The target is a bacterial Endonuclease V, a DNA repair enzyme, and the sequence used here may be just one domain of it: MKLAVDAYYVGSKAKVVGVLFENFSDEKPIKTISKAVGDVAPYESGSFYKRELPCIVSLLQDLDVRDISLIVIDGFVYLDDEGGYGLGGHLYEHLERRVQIVGVAKSPFKGSCKLVREICRGGSKRPLFVSAIGMDIDEAARLVKGMSGEFRMPGLLKILDDETKTEF

The site is a mostly helical surface, bordered by loops and a short stretch of strand. The binder is a 120-residue nanobody, numbered sequentially along its chain, and it starts as: QLQLVESGGGLVQPGGSLRLSCEASGFPFYIYDMGWYRQAPGKQRELVAYITLFSDTNYADSVKGRFTISRDNAKNTVYLQMNSLRPEDTAIYYCAKRSLFSRGDEGLYWGKGTPVTVSS

Predicted starting complex, target first:
Amino acid sequence: MKLAVDAYYVGSKAKVVGVLFENFSDEKPIKTISKAVGDVAPYESGSFYKRELPCIVSLLQDLDVRDISLIVIDGFVYLDDEGGYGLGGHLYEHLERRVQIVGVAKSPFKGSCKLVREICRGGSKRPLFVSAIGMDIDEAARLVKGMSGEFRMPGLLKILDDETKTEF
Amino acid sequence: QLQLVESGGGLVQPGGSLRLSCEASGFPFYIYDMGWYRQAPGKQRELVAYITLFSDTNYADSVKGRFTISRDNAKNTVYLQMNSLRPEDTAIYYCAKRSLFSRGDEGLYWGKGTPVTVSS
């Protein structure tokens, strides 16, 4: 089982959503889960993972993480080419390096071409930016590129994003 | 490495109060649920209270209204304020950290404990 996870923030609260799927090519989630959380830390430049990581961890507590082999996040595994951890790297360590992490970001990654792959989907000239830990990054990029949907954003990730923006 | 160090236990008269502290190190404290458990002589270890990473709390029925769990993420510390203590509260109190990969008590990491005795 694989999980795609994202959060949307309103004031000091967040809505955390997960989409469970079996294969990257799936058109529909097996299940969608969500959780409202409060007392979310304010944004902190250079440490933005400290805001989102607790939200993701809270959602994972509602799952049996032993059934999860891979997590897709909205963001990056690494901060730079030197291997400094971003959100995905910290999540990987928190999960005891047992769960593969794939980061999919909509905006460019500063200063790196080694630890990120650009992919284009659906005729869009605006690439998605893929990073990975616990698996080969070229394989992760191929899997994300092959996800279902005719647009830049894979269908499963669009479902995820839409759900984060619905009311509690 | 990973450590949970409890303190604040001792001898107290019935109706008295104690504040337990648990200082954590060796892991990113702010993303873990934390708990207090206790074990009286000859009894099984039982949950007293837990506090989530977002500071939501839960209490055993036997301590509701008397005990308060709290956390300070800046100090990596979880507290248990124990008021209106009774002889039945006599136990060794343990701070615990929950693992994501385990259910129930089997995945908990425990401190060494701090003894609490409620006696005249």

At the outset, the binder's Y30, I31, Y32 and D33 in CDR1 meet target K50, L53, P54, Q61 and H94. CDR2 rests around target P54 and S58, while CDR3 reaches target V65 and the stretch from H94 to R98. Every structure and outcome here is computed rather than measured, so treat each as an informed guess.

Each design makes replacements in the template, meaning the best binder so far.

What is the net effect on binding when the starting template is altered to give the I31W variant?

Prediction: A large net loss. Binder I31 nestles against target L53, P54 and H94, whereas the tryptophan design cannot be placed reliably on the target. The double ring is probably too bulky for this spot.

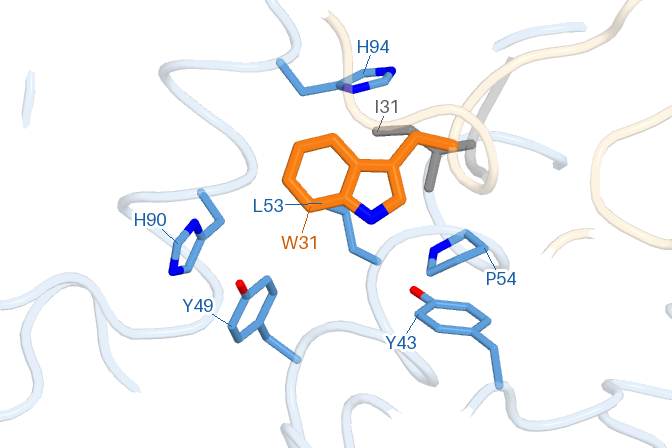
Binder I31W, with the old side chain gray, the new one orange, and target residues including L53, P54 and H94 blue. Here and below, any dashes link polar atoms that lie close in one sampled model; only those that persist from model to model count as bonds in the text.

True or false: with Y30R+F101Y, the binder no longer binds the target as well as the template.

Prediction: True, it binds far less well. In the template, Y30 lies against target K50 and P54, and F101 against target V65, L95, E96 and R98. The new design has no dependable binding arrangement. An arginine might be repelled by target K50, but this pair cannot show which replacement is responsible.

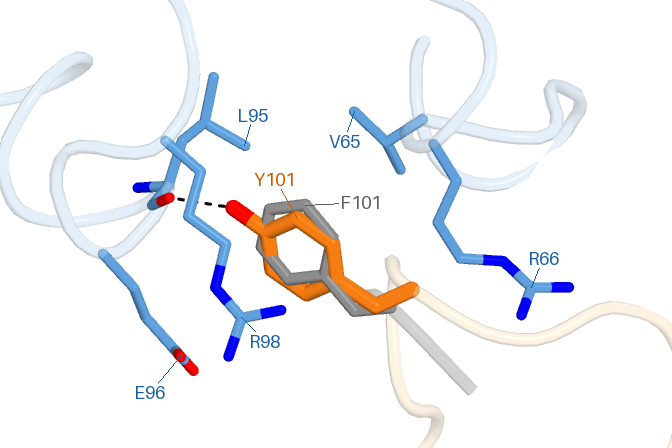
Binder F101Y beside target V65, R66, L95, E96 and R98.

Could you tell me whether the P28E variant loses or gains affinity relative to the template?

Prediction: It gains affinity. The proline makes no lasting contact, while the glutamate reaches target H90 and hydrogen-bonds to it. Binder L100 also picks up target V65 and L95. A carboxylate suits a histidine partner, and plausibly extends the edge of the interface. P28E joins the template.

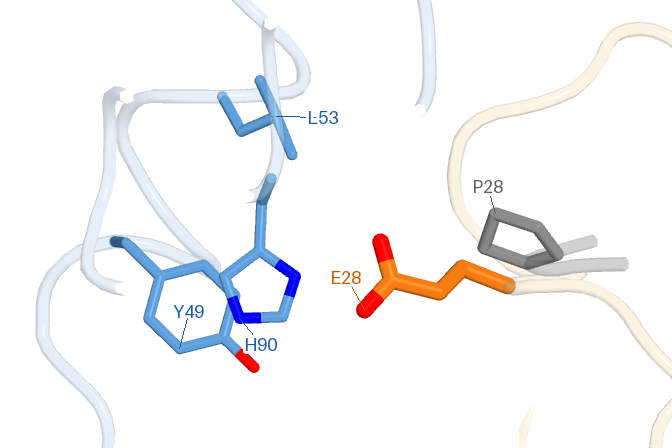
Binder P28E with target Y49, L53 and H90.

What is the net effect on binding when the template receives D33S?

Prediction: A net loss. Serine still hydrogen-bonds to target Q61, as aspartate does, and binder L100 gains target V57. However, binder E28 lets go of target H90, so the cost may arise elsewhere in the loop.

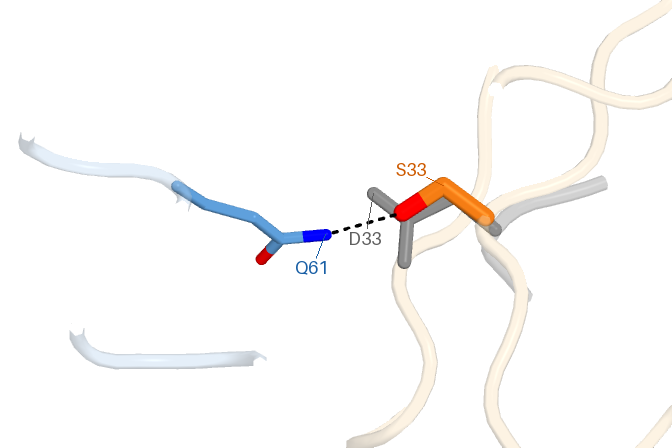
Binder D33S beside target Q61.

True or false: with F54M, the binder no longer binds as well as the template.

Prediction: False; it binds about as well. Methionine keeps the phenylalanine's contacts with target V37 and P54 but drops S58, while binder L100 trades target L95 for V57. A flexible hydrophobic chain seems an adequate substitute for the ring. The template keeps F54.

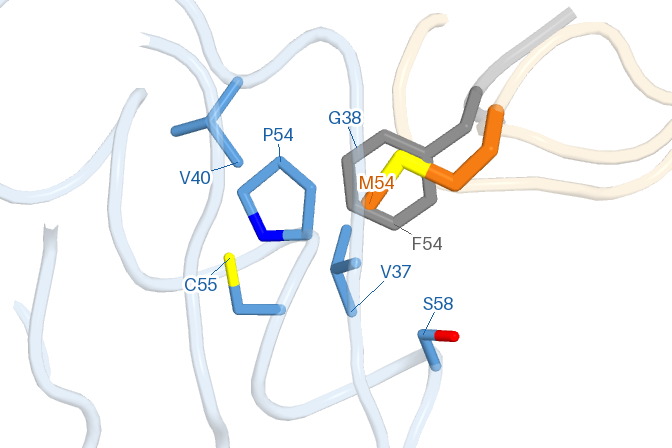
Binder F54M among target V37, V40, P54, C55 and S58.

Would you tell me whether the I31F variant loses or gains affinity relative to the template?

Prediction: It loses affinity. The ring keeps target L53 and P54 and adds Y49 and K50, but leaves H94. Binder L100 also loses target H94, and binder E28 loses target H90. As with tryptophan, extra bulk appears to disturb the fit.

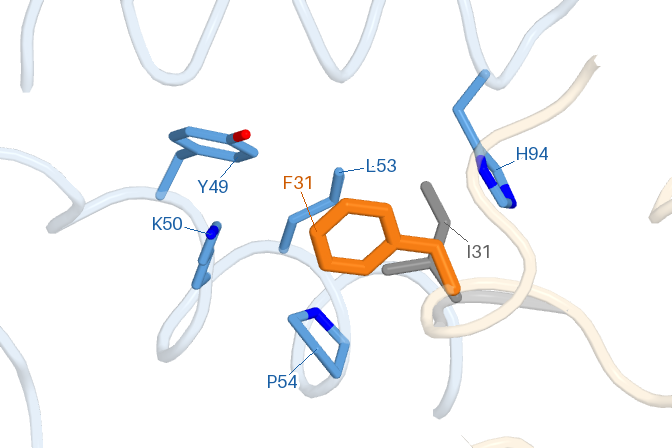
Binder I31F with target Y49, K50, L53, P54 and H94.

What is the net effect on binding when the template becomes the I31V variant?

Prediction: A net gain. Valine touches target L53, P54 and H94 just as isoleucine does, and binder L100 loses target L95, so the contacts alone do not explain the gain. Being one carbon smaller may let valine sit more comfortably in a tight space. I31V is carried forward.

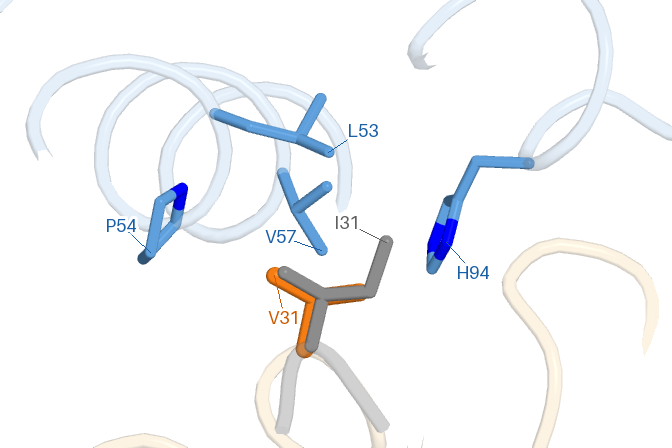
Binder I31V with target L53, P54, V57 and H94.

True or false: with S99D+Y109W, the binder no longer binds as well as the template.

Prediction: True, it binds much less well. Binder S99 only grazes target E96, and neither D99 nor either residue at 109 holds a contact. Elsewhere, contacts are rearranged: some form, but binder Y30, L53 and F54 lose target K50, V57 and S58, respectively. Repulsion between the aspartate and target E96 is possible, though the two replacements cannot be separated.

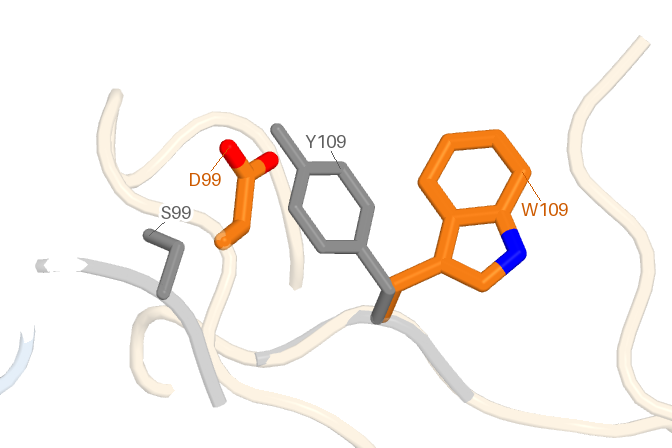
Binder S99D+Y109W, with the old binder laid onto the new pose and no target residue near enough to draw.

Could you say whether the Y32W variant loses or gains affinity relative to the template?

Prediction: It loses a great deal of affinity. Tyrosine both leans on target H94 and hydrogen-bonds to it. Tryptophan keeps the contact without the bond, and binder L100 parts from that histidine too. This suggests that the tyrosine hydroxyl matters.

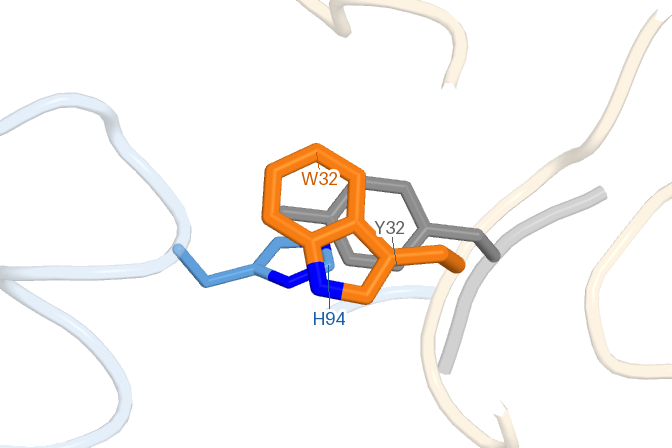
Binder Y32W beside target H94.

What is the net effect on binding of introducing F101E into the template?

Prediction: A large net loss. Phenylalanine spreads across target V65, R66, L95, E96 and R98, and glutamate exchanges all this for a salt bridge with R98. Binder L100 and R103 also lose their packing against target H94 and R66, respectively. The charge pair apparently cannot repay the lost hydrophobic cover.

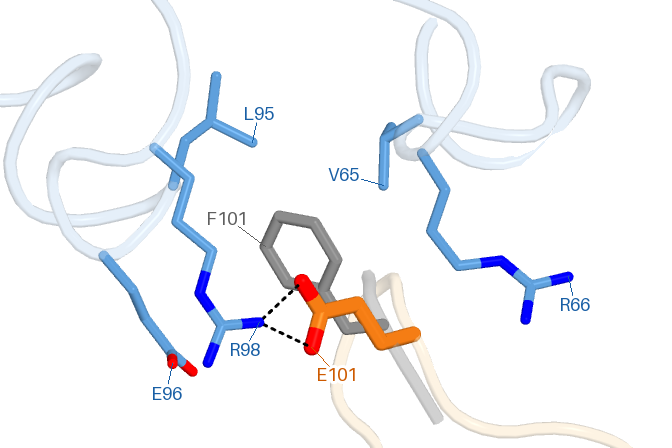
Binder F101E among target V65, R66, L95, E96 and R98.

True or false: with D33L, the binder no longer holds the target as well as the template.

Prediction: True, and by a wide margin. Leucine's side chain cannot make the aspartate's hydrogen bond to target Q61, and it finds no other stable contact. Serine keeps that bond and costs less, which points to a need for a polar group here.

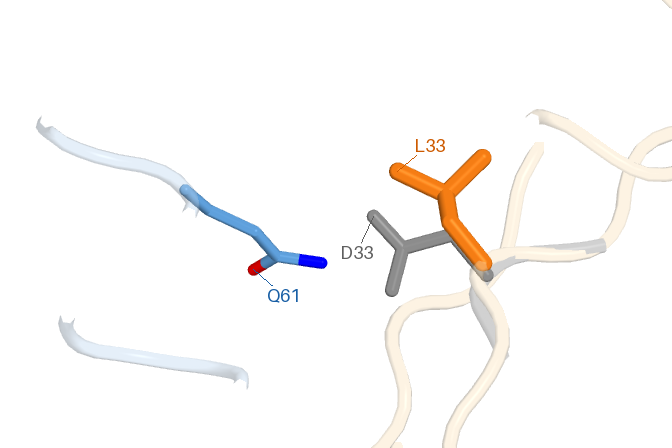
Binder D33L with target Q61.

Please tell me, does the Y32N variant lose or gain affinity relative to the template?

Prediction: It loses affinity. Asparagine merely brushes target H94, giving up the tyrosine's packing and hydrogen bond, and binder L100 loses target V65. Although polar, asparagine is probably too short for the job.

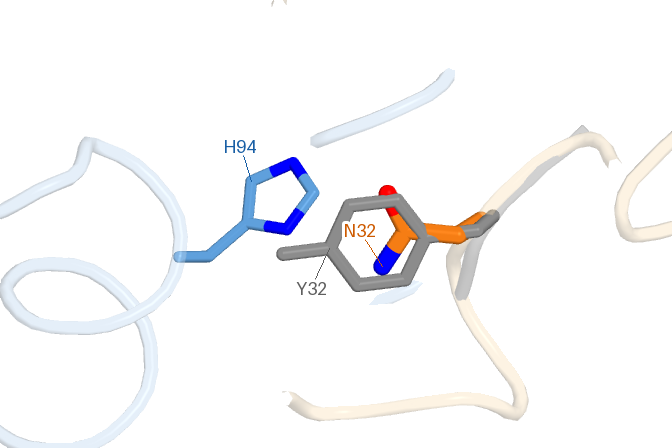
Binder Y32N beside target H94.

What is the net effect on binding when the template is altered to give Y109I?

Prediction: A net loss. Neither side chain consistently touches the target, and no other contact changes, so the interface offers no explanation. The tyrosine might help support the shape of CDR3.

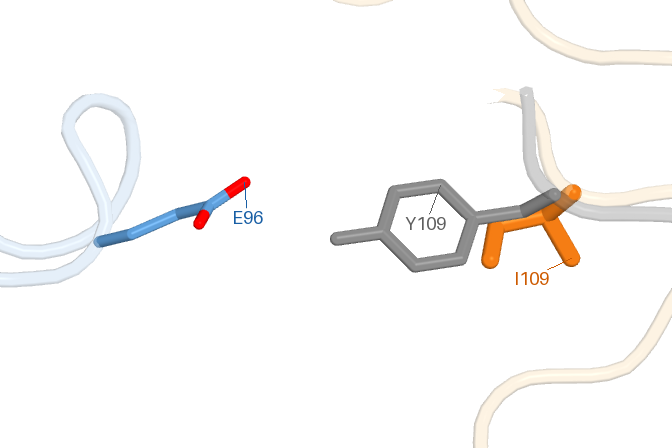
Binder Y109I with target E96.

True or false: with Y30F+F101Y, the binder no longer binds as well as the template.

Prediction: False; it binds better now. Binder F30 keeps target K50 and P54 and adds Y49. Binder Y101 retains the phenylalanine's contacts and adds a hydrogen bond to the backbone of target L95, presumably through its hydroxyl. Binder E28 also gains a hydrogen bond to target Y49, and binder F54 reaches target C55.

Neither replacement can take sole credit, and both enter the template. The result casts suspicion on the arginine in Y30R+F101Y, although that design has a different template.

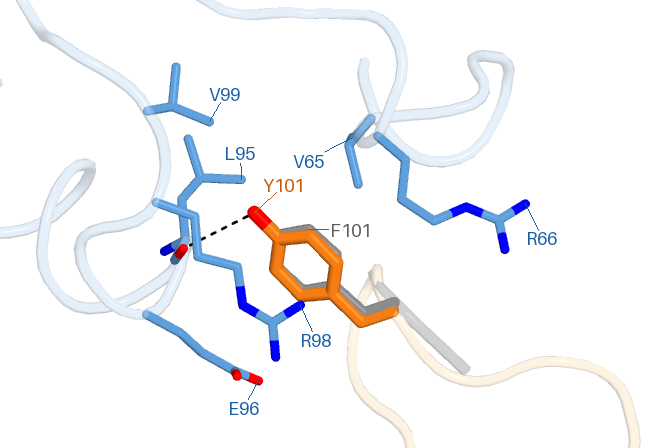
Binder F101Y among target V65, R66, L95, E96, R98 and V99.

Could you tell me whether the V31I variant loses or gains affinity relative to the template?

Prediction: It loses affinity. Isoleucine touches the same target residues as valine: L53, P54 and H94. New hydrogen bonds appear elsewhere, but binder F30, F54 and L100 lose target Y49, C55 and L60, respectively. The extra carbon may nudge the surrounding interface out of place.

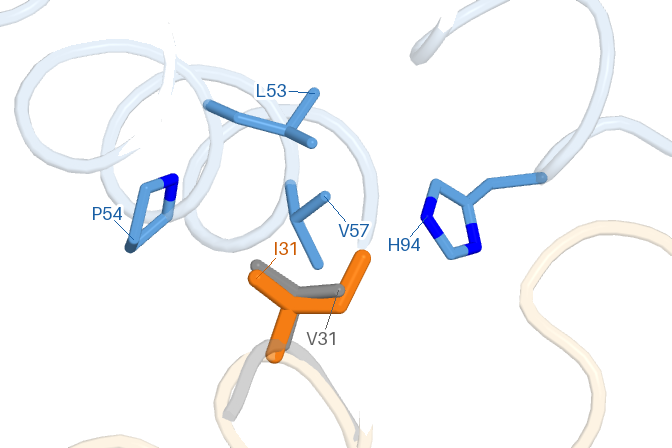
Binder V31I with target L53, P54, V57 and H94.

What is the net effect on binding when the template takes on Y32G?

Prediction: A large net loss. With no side chain, glycine gives up both the packing and the hydrogen bond at target H94, and it may loosen the loop. New contacts from binder V31 and L100 to target V57 do not compensate.

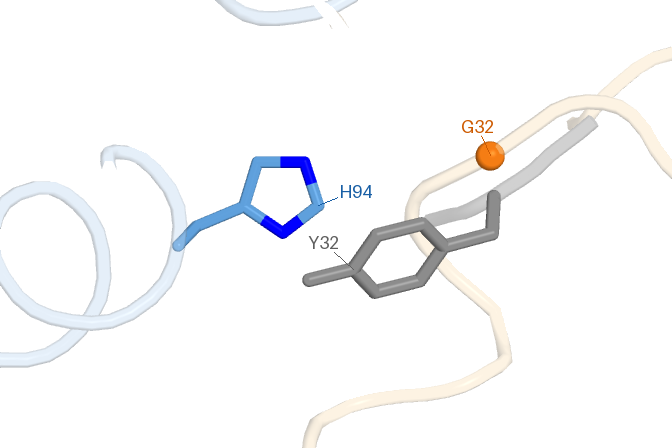
Binder Y32G beside target H94.

Which design comes out best overall?

It is P28E+Y30F+I31V+F101Y, which has a confidently modelled interface and is predicted to bind far better than the start. Its sequence is: QLQLVESGGGLVQPGGSLRLSCEASGFEFFVYDMGWYRQAPGKQRELVAYITLFSDTNYADSVKGRFTISRDNAKNTVYLQMNSLRPEDTAIYYCAKRSLYSRGDEGLYWGKGTPVTVSS

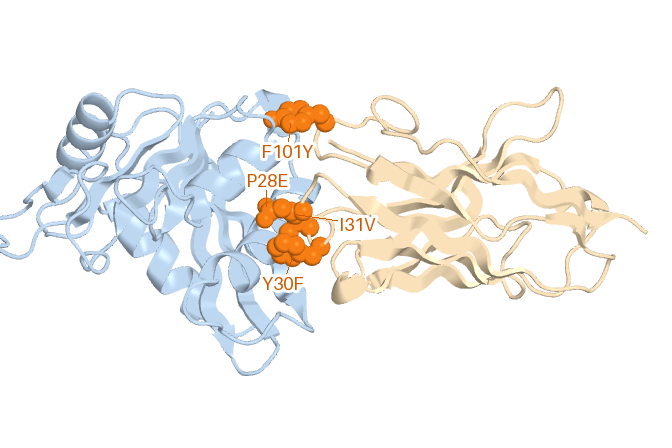
The final complex, with the target pale blue, the binder pale orange and side chains that differ from the start as orange spheres.

What does this target want from a binder?

In CDR1, the predictions favor close fit and well-placed polar groups. They prefer a small branched valine at 31 against target L53, P54 and H94, and a tyrosine at 32 that offers H94 both a ring and a hydrogen bond. Around these sit a glutamate at 28 for target Y49 and H90, an aromatic ring at 30 for target Y49, K50 and P54, and an aspartate at 33 for target Q61.

In the other loops, they favor hydrophobic cover. Binder L53 lies on target P54 and V57, and either phenylalanine or methionine at 54 serves target V37 and P54. Binder L100 spans target L60, Q61, V65 and H94, while an aromatic ring at 101 covers the patch around target V65 and L95, where tyrosine can also bond to the backbone.

The predictions argue against extra bulk at binder position 31, replacing Y32 or D33, and trading the ring at 101 for a negative charge. They also favor keeping binder Y109, even though it has no lasting contact with the target.